Client: My target is a polymerase nucleotidyl transferase domain-containing protein from Pseudomonadota: MPELALERLDMQPQHLALLRELLHQHLPQAEVWAYGSRVNGDGHEASDLDLVVRQPADPKQETPALWEMKEALVESNLPIRVDVVDWAHIPASFHREIERAYVVVQTGSGDA
The starting nanobody is: DVQLVESGGGLVQPGGSLRLSCAASGDTSGINRTGWYRQAPGKQRELVATILIDGSTQYADSVKGRFTISRDNAKNTVYLQMNSLRPEDTAVYYCNAKVIGGGLGFAYYWGQGTLVTVSS
How does it sit?

Consultant: Every structure and binding outcome here is a computed prediction, with nothing measured. Numbering is sequential along each chain. The binder's R33 and K98 form salt bridges with the target's D48 and D83, and K98 also reaches D50. Binder I53 rests on a hydrophobic target patch of I90, P91 and F94, while binder N32 and I100 meet target Y35 and F94. We compare each mutant with the baseline, the best design so far.

Client: What should I expect from I53→G, at that CDR2 contact with the hydrophobic patch?

Consultant: Probably greatly diminished binding. No reliable pose emerges, presumably because glycine has no side chain to cover the patch.

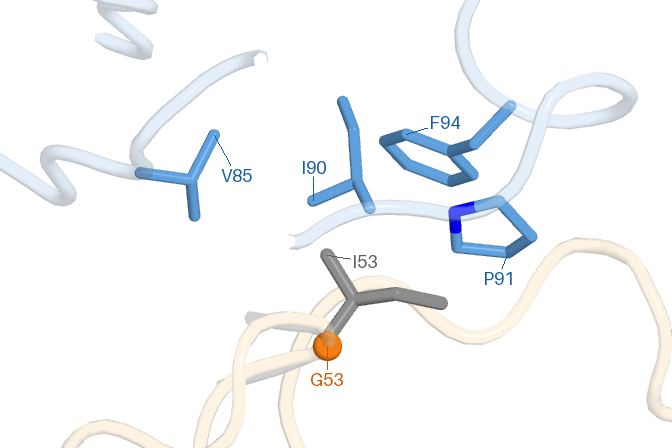
I53→G overlaid on the earlier pose near target I90, P91 and F94, with old in gray, new in orange and target in blue. The close-ups each come from a single predicted structure, whose polar contacts are dashed; the description keeps to bonds found in a majority of the models.

Client: In CDR3, I100 leans on target Y35 and F94. Is I100→V tighter or looser?

Consultant: Much looser, by prediction, with no dependable placement. Valine is only one carbon smaller, so reach may matter here.

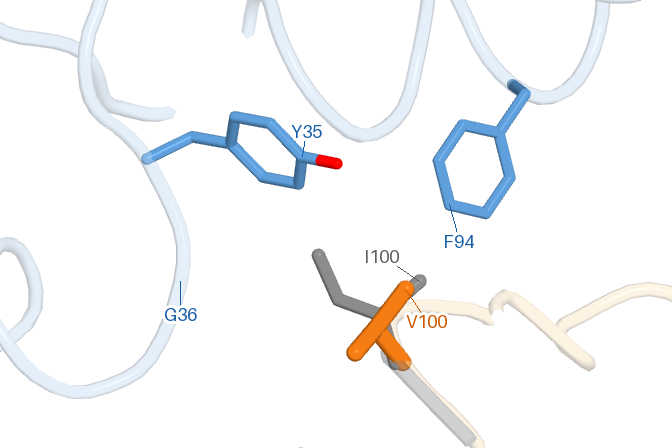
I100→V overlaid on the earlier pose, beside target Y35 and F94.

Client: How does G30→R/I53→T/G103→F alter recognition? Besides I53 on its patch, CDR1's G30 grazes target F94 and CDR3's G103 grazes target N40.

Consultant: Predicted recognition worsens sharply, and the pose is uncertain. Threonine may be too small and polar for the patch, but any of the three could be responsible.

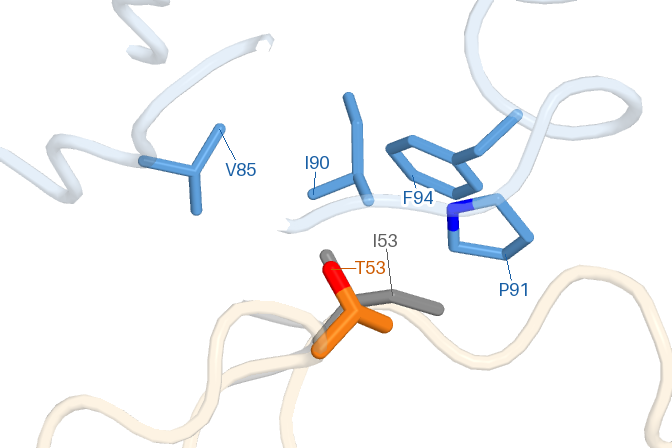
I53→T overlaid on the earlier pose, facing target I90, P91 and F94.

Client: And R33→L/I53→D? That changes the patch contact and the CDR1 arginine pairing with target D48 and D83.

Consultant: Expect far weaker binding, with no convincing pose. Removing salt bridges and putting a charge against hydrophobic residues could both hurt.

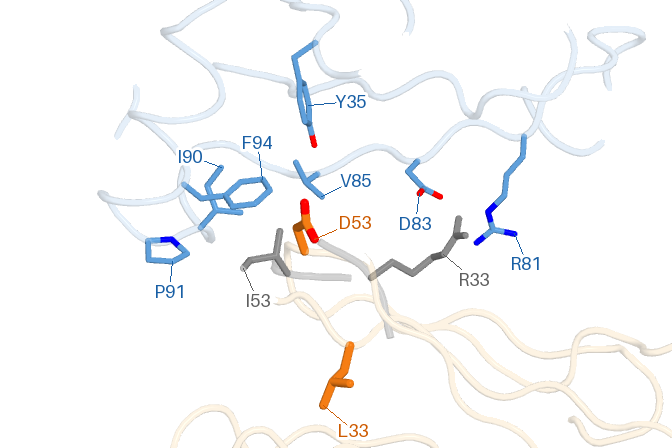
R33→L/I53→D overlaid on the earlier pose, near target R81, D83 and F94.

Client: G30 only brushes target F94. Does G30→L tighten or loosen binding?

Consultant: It tightens it in the model and becomes the baseline. Leucine lies against target F94 and E97, apparently covering helix surface that glycine leaves open.

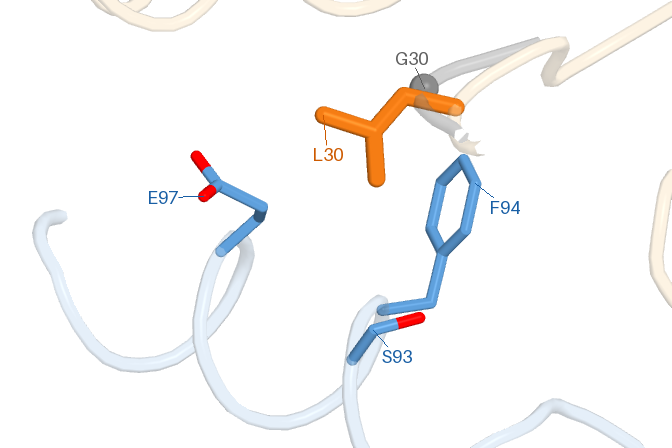
G30→L beside target S93, F94 and E97.

Client: CDR3's Y108 hydrogen-bonds to target D48. What does Y108→E do to recognition?

Consultant: Predicted recognition is about unchanged, so tyrosine stays. Glutamate makes no lasting contact, suggesting the bond contributes little.

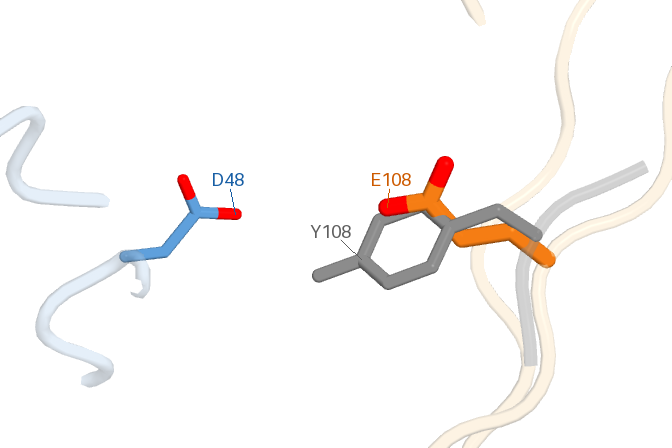
Y108→E with target D48.

Client: What about I100→L/G102→P/F106→T in CDR3? I100 touches target Y35 and F94, G102's backbone bonds to target R100, and F106 covers target Y35, G36 and D50.

Consultant: Binding is expected to improve, and all three carry forward. L100 keeps the same partners, P102 has no stable contact, and T106 skims target G36 and S37. Binder L104 now meets target E97 and A101, so the loop may settle differently, though no single substitution can take credit.

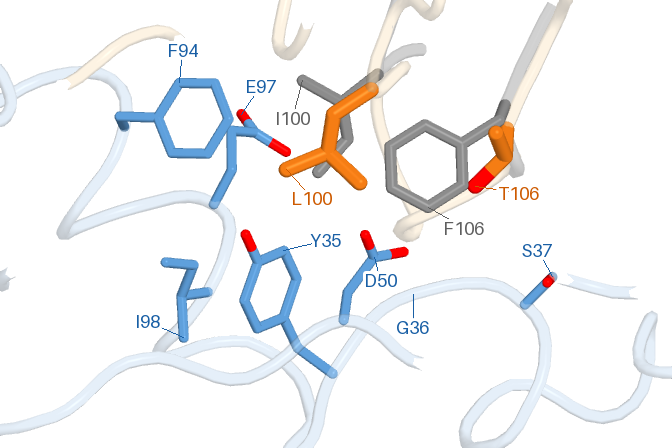
I100→L/F106→T among target Y35, G36, S37 and F94.

Client: Y108 still bonds to target D48 on this baseline. Is Y108→E tighter or looser here?

Consultant: Neither; computed affinity roughly matches the baseline, which stands. Glutamate sits near the like charge of target D48, seemingly at little cost.

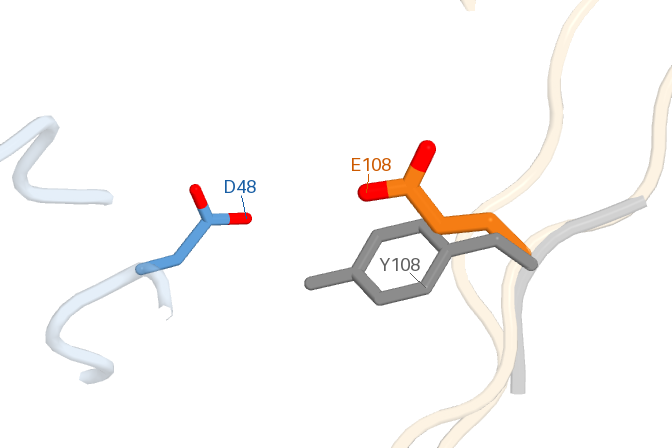
Y108→E near target D48.

Client: How does N32→Y/T106→H/Y108→D affect recognition? CDR1's N32 hydrogen-bonds to target Y35 and touches F94, T106 skims target G36 and S37, and Y108 bonds to target D48.

Consultant: It worsens greatly in the prediction, leaving no trustworthy pose. Tyrosine may crowd position 32, but its effect isn't isolated.

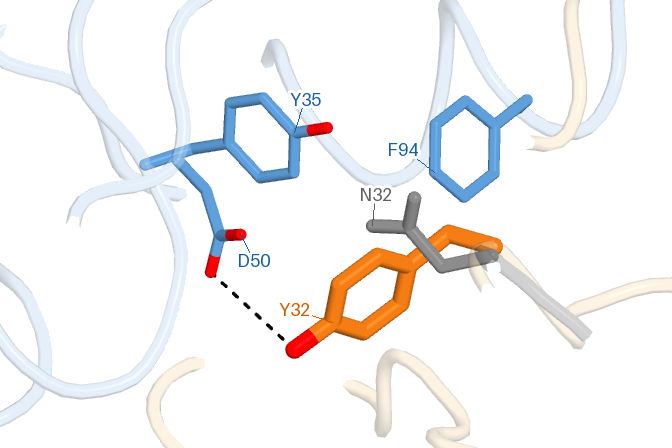
N32→Y with target Y35, D50 and F94.

Client: What is expected of N32→Y/L100→N/T106→R? N32 and L100 both meet target Y35 and F94, while T106 has only those glancing contacts.

Consultant: Probably much diminished binding, again without a clear placement. Extra bulk at 32 and polarity at 100 could disrupt packing on those rings; the arginine may contribute too.

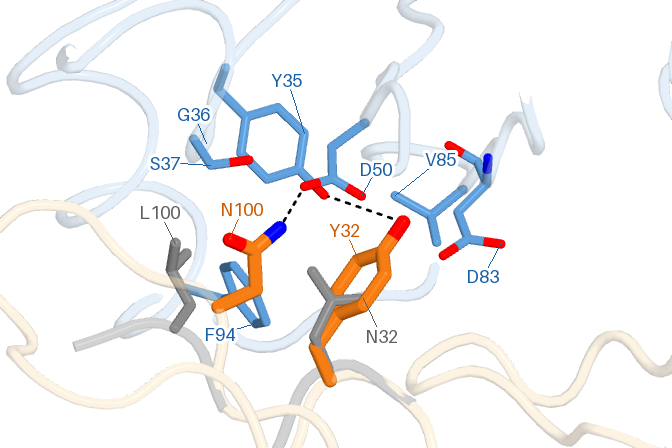
N32→Y/L100→N around target Y35, D50 and F94.

Client: Is N32→G/D54→R/G101→K tighter or looser? N32 bonds to target Y35, and CDR3's G101 brushes target E97. CDR2's D54 touches target V85 and H89 and bonds to D86's backbone.

Consultant: Far looser, as modelled, with the pose unresolved. Lost hydrogen bonds or two long, positive side chains might explain it.

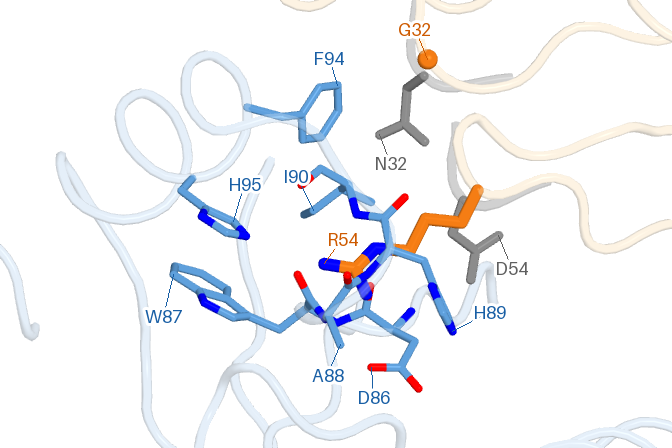
N32→G/D54→R overlaid on the earlier pose, near target D86, H89 and F94.

Client: How does recognition respond to I31→L/P102→L/L104→I? CDR1's I31 grazes target F94, and P102 has no regular partner. L104 touches target E97 and A101, its backbone bonding to target N40.

Consultant: It is predicted to stay about level, so the baseline holds. L31 still grazes F94, and binder L100 and L102 gain target E97. However, I104 merely brushes target D42, and binder N32 loses its bond to Y35. Gains and losses may cancel.

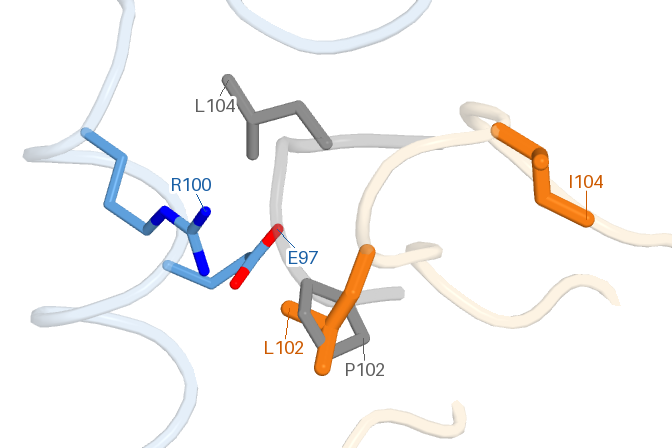
P102→L/L104→I near target E97 and R100, with the old binder overlaid on the new pose.

Client: What's the outlook for L30→F/L100→I? L30 lies on target F94 and E97, and L100 on target Y35 and F94.

Consultant: Improved binding is predicted, making this the baseline. F30 adds target S93, I100 trades target F94 for D50, and binder G103's backbone bonds to target E97. The ring may cover the helix more fully, though either substitution could drive the gain.

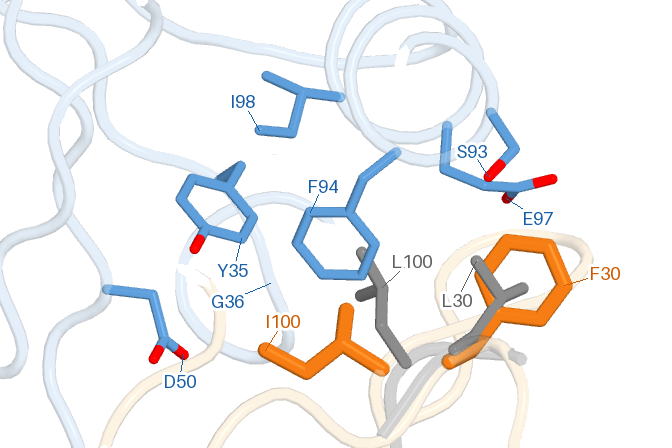
L30→F/L100→I among target Y35, D50, S93, F94 and E97.

Client: Tighter or looser for I53→V/D54→E/P102→M? I53 covers its patch, D54 meets target V85, D86 and H89, and P102 now grazes target E97.

Consultant: Much looser in the model. E54 gains a salt bridge to target K70 and M102 rests on target E97, but V53 keeps only F94, and binder I100 loses target D50. The added contacts may not repay the lost packing.

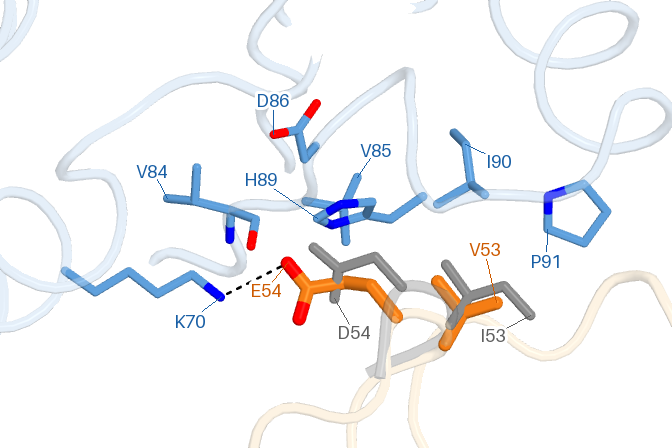
I53→V/D54→E beside target K70, H89, I90 and P91.

Client: How does I53→S alone change recognition, where isoleucine spans target I90, P91 and F94?

Consultant: Predicted recognition worsens. Serine reaches only F94, which fits the idea that this patch needs a larger hydrophobic side chain.

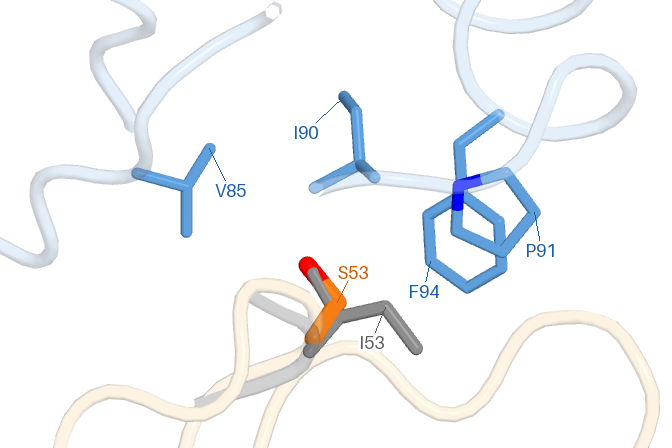
I53→S facing target I90, P91 and F94.

Client: What should I expect of I100→Y/G101→D? I100 sits against target Y35 and D50, and G101 brushes target E97.

Consultant: Probably far weaker binding. Y100 touches target Y35, G36, F94 and E97, and binder P102 meets E97, but D101 finds no steady partner and G103 loses its backbone bond. The ring may displace the loop, or aspartate may be repelled by the acidic surface.

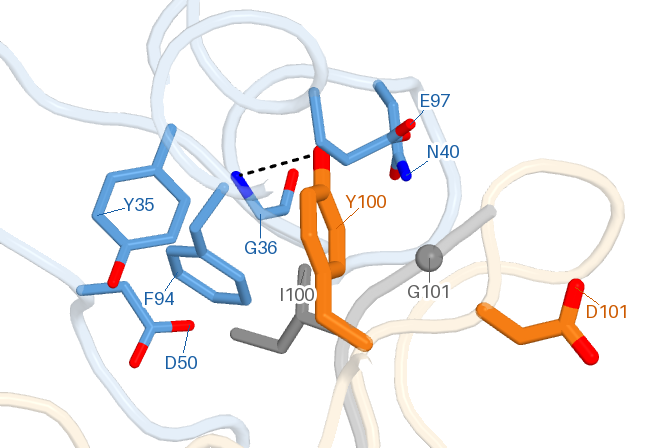
I100→Y/G101→D among target Y35, G36, F94 and E97.

Client: Is F30→Y/Y108→F tighter or looser? F30 covers target S93, F94 and E97, and Y108 bonds to target D48.

Consultant: Neither; predicted affinity is similar, and the baseline stays. Y30 keeps F94 and E97, while F108 just grazes D48. Neither hydroxyl seems decisive.

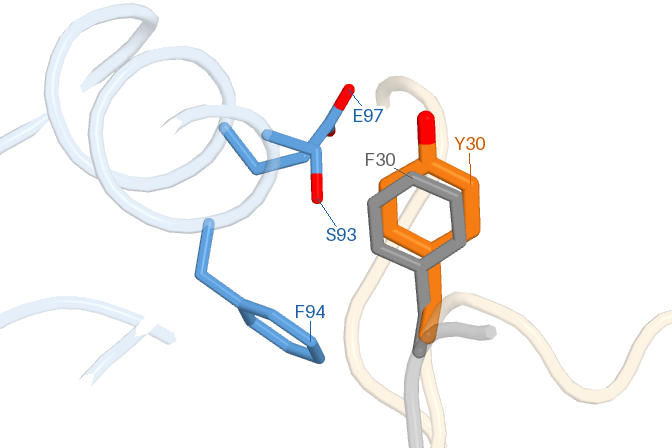
F30→Y against target S93, F94 and E97.

Client: T106 skims target G36 and S37. Does T106→V alter recognition?

Consultant: Hardly, by prediction, so threonine remains. The similarly sized valine settles on target G36, suggesting the hydroxyl is dispensable.

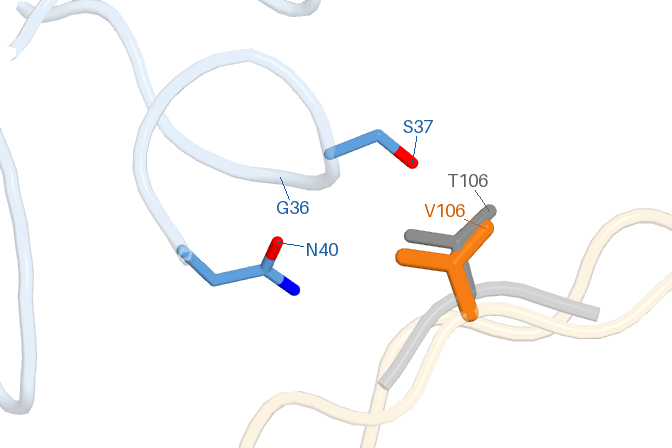
T106→V beside target G36, S37 and N40.

Client: Which design is best overall?

Consultant: The one carrying G30→F/G102→P/F106→T, with position 100 back at isoleucine. It has a confidently modelled interface and is predicted to bind far better than the start: DVQLVESGGGLVQPGGSLRLSCAASGDTSFINRTGWYRQAPGKQRELVATILIDGSTQYADSVKGRFTISRDNAKNTVYLQMNSLRPEDTAVYYCNAKVIGPGLGTAYYWGQGTLVTVSS

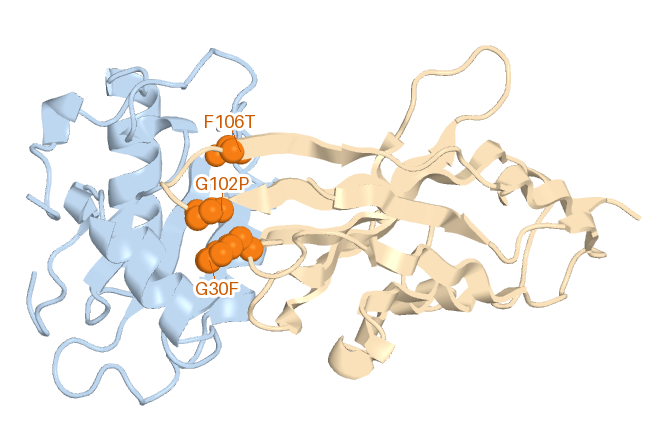
The final complex, with the target pale blue, the binder pale orange and side chains differing from the start as orange spheres.

Client: So what does this target want from a binder?

Consultant: The predictions favor hydrophobic coverage around target F94 and Y35. On the binder, that means leucine or an aromatic ring at 30, isoleucine at 53, and isoleucine or leucine at 100. The favored design also keeps R33 and K98 against the target's aspartates, and hydrogen bonds from N32, D54 and S56, though no mutant isolates their value. Positions 106 and 108 look more tolerant.

Avoid shrinking 53 or 100, and be wary of polarity there, bulk at 32 or charge at 101, although much of that caution rests on combined substitutions. Extra contacts are no guarantee of better predicted binding when the existing packing is disturbed.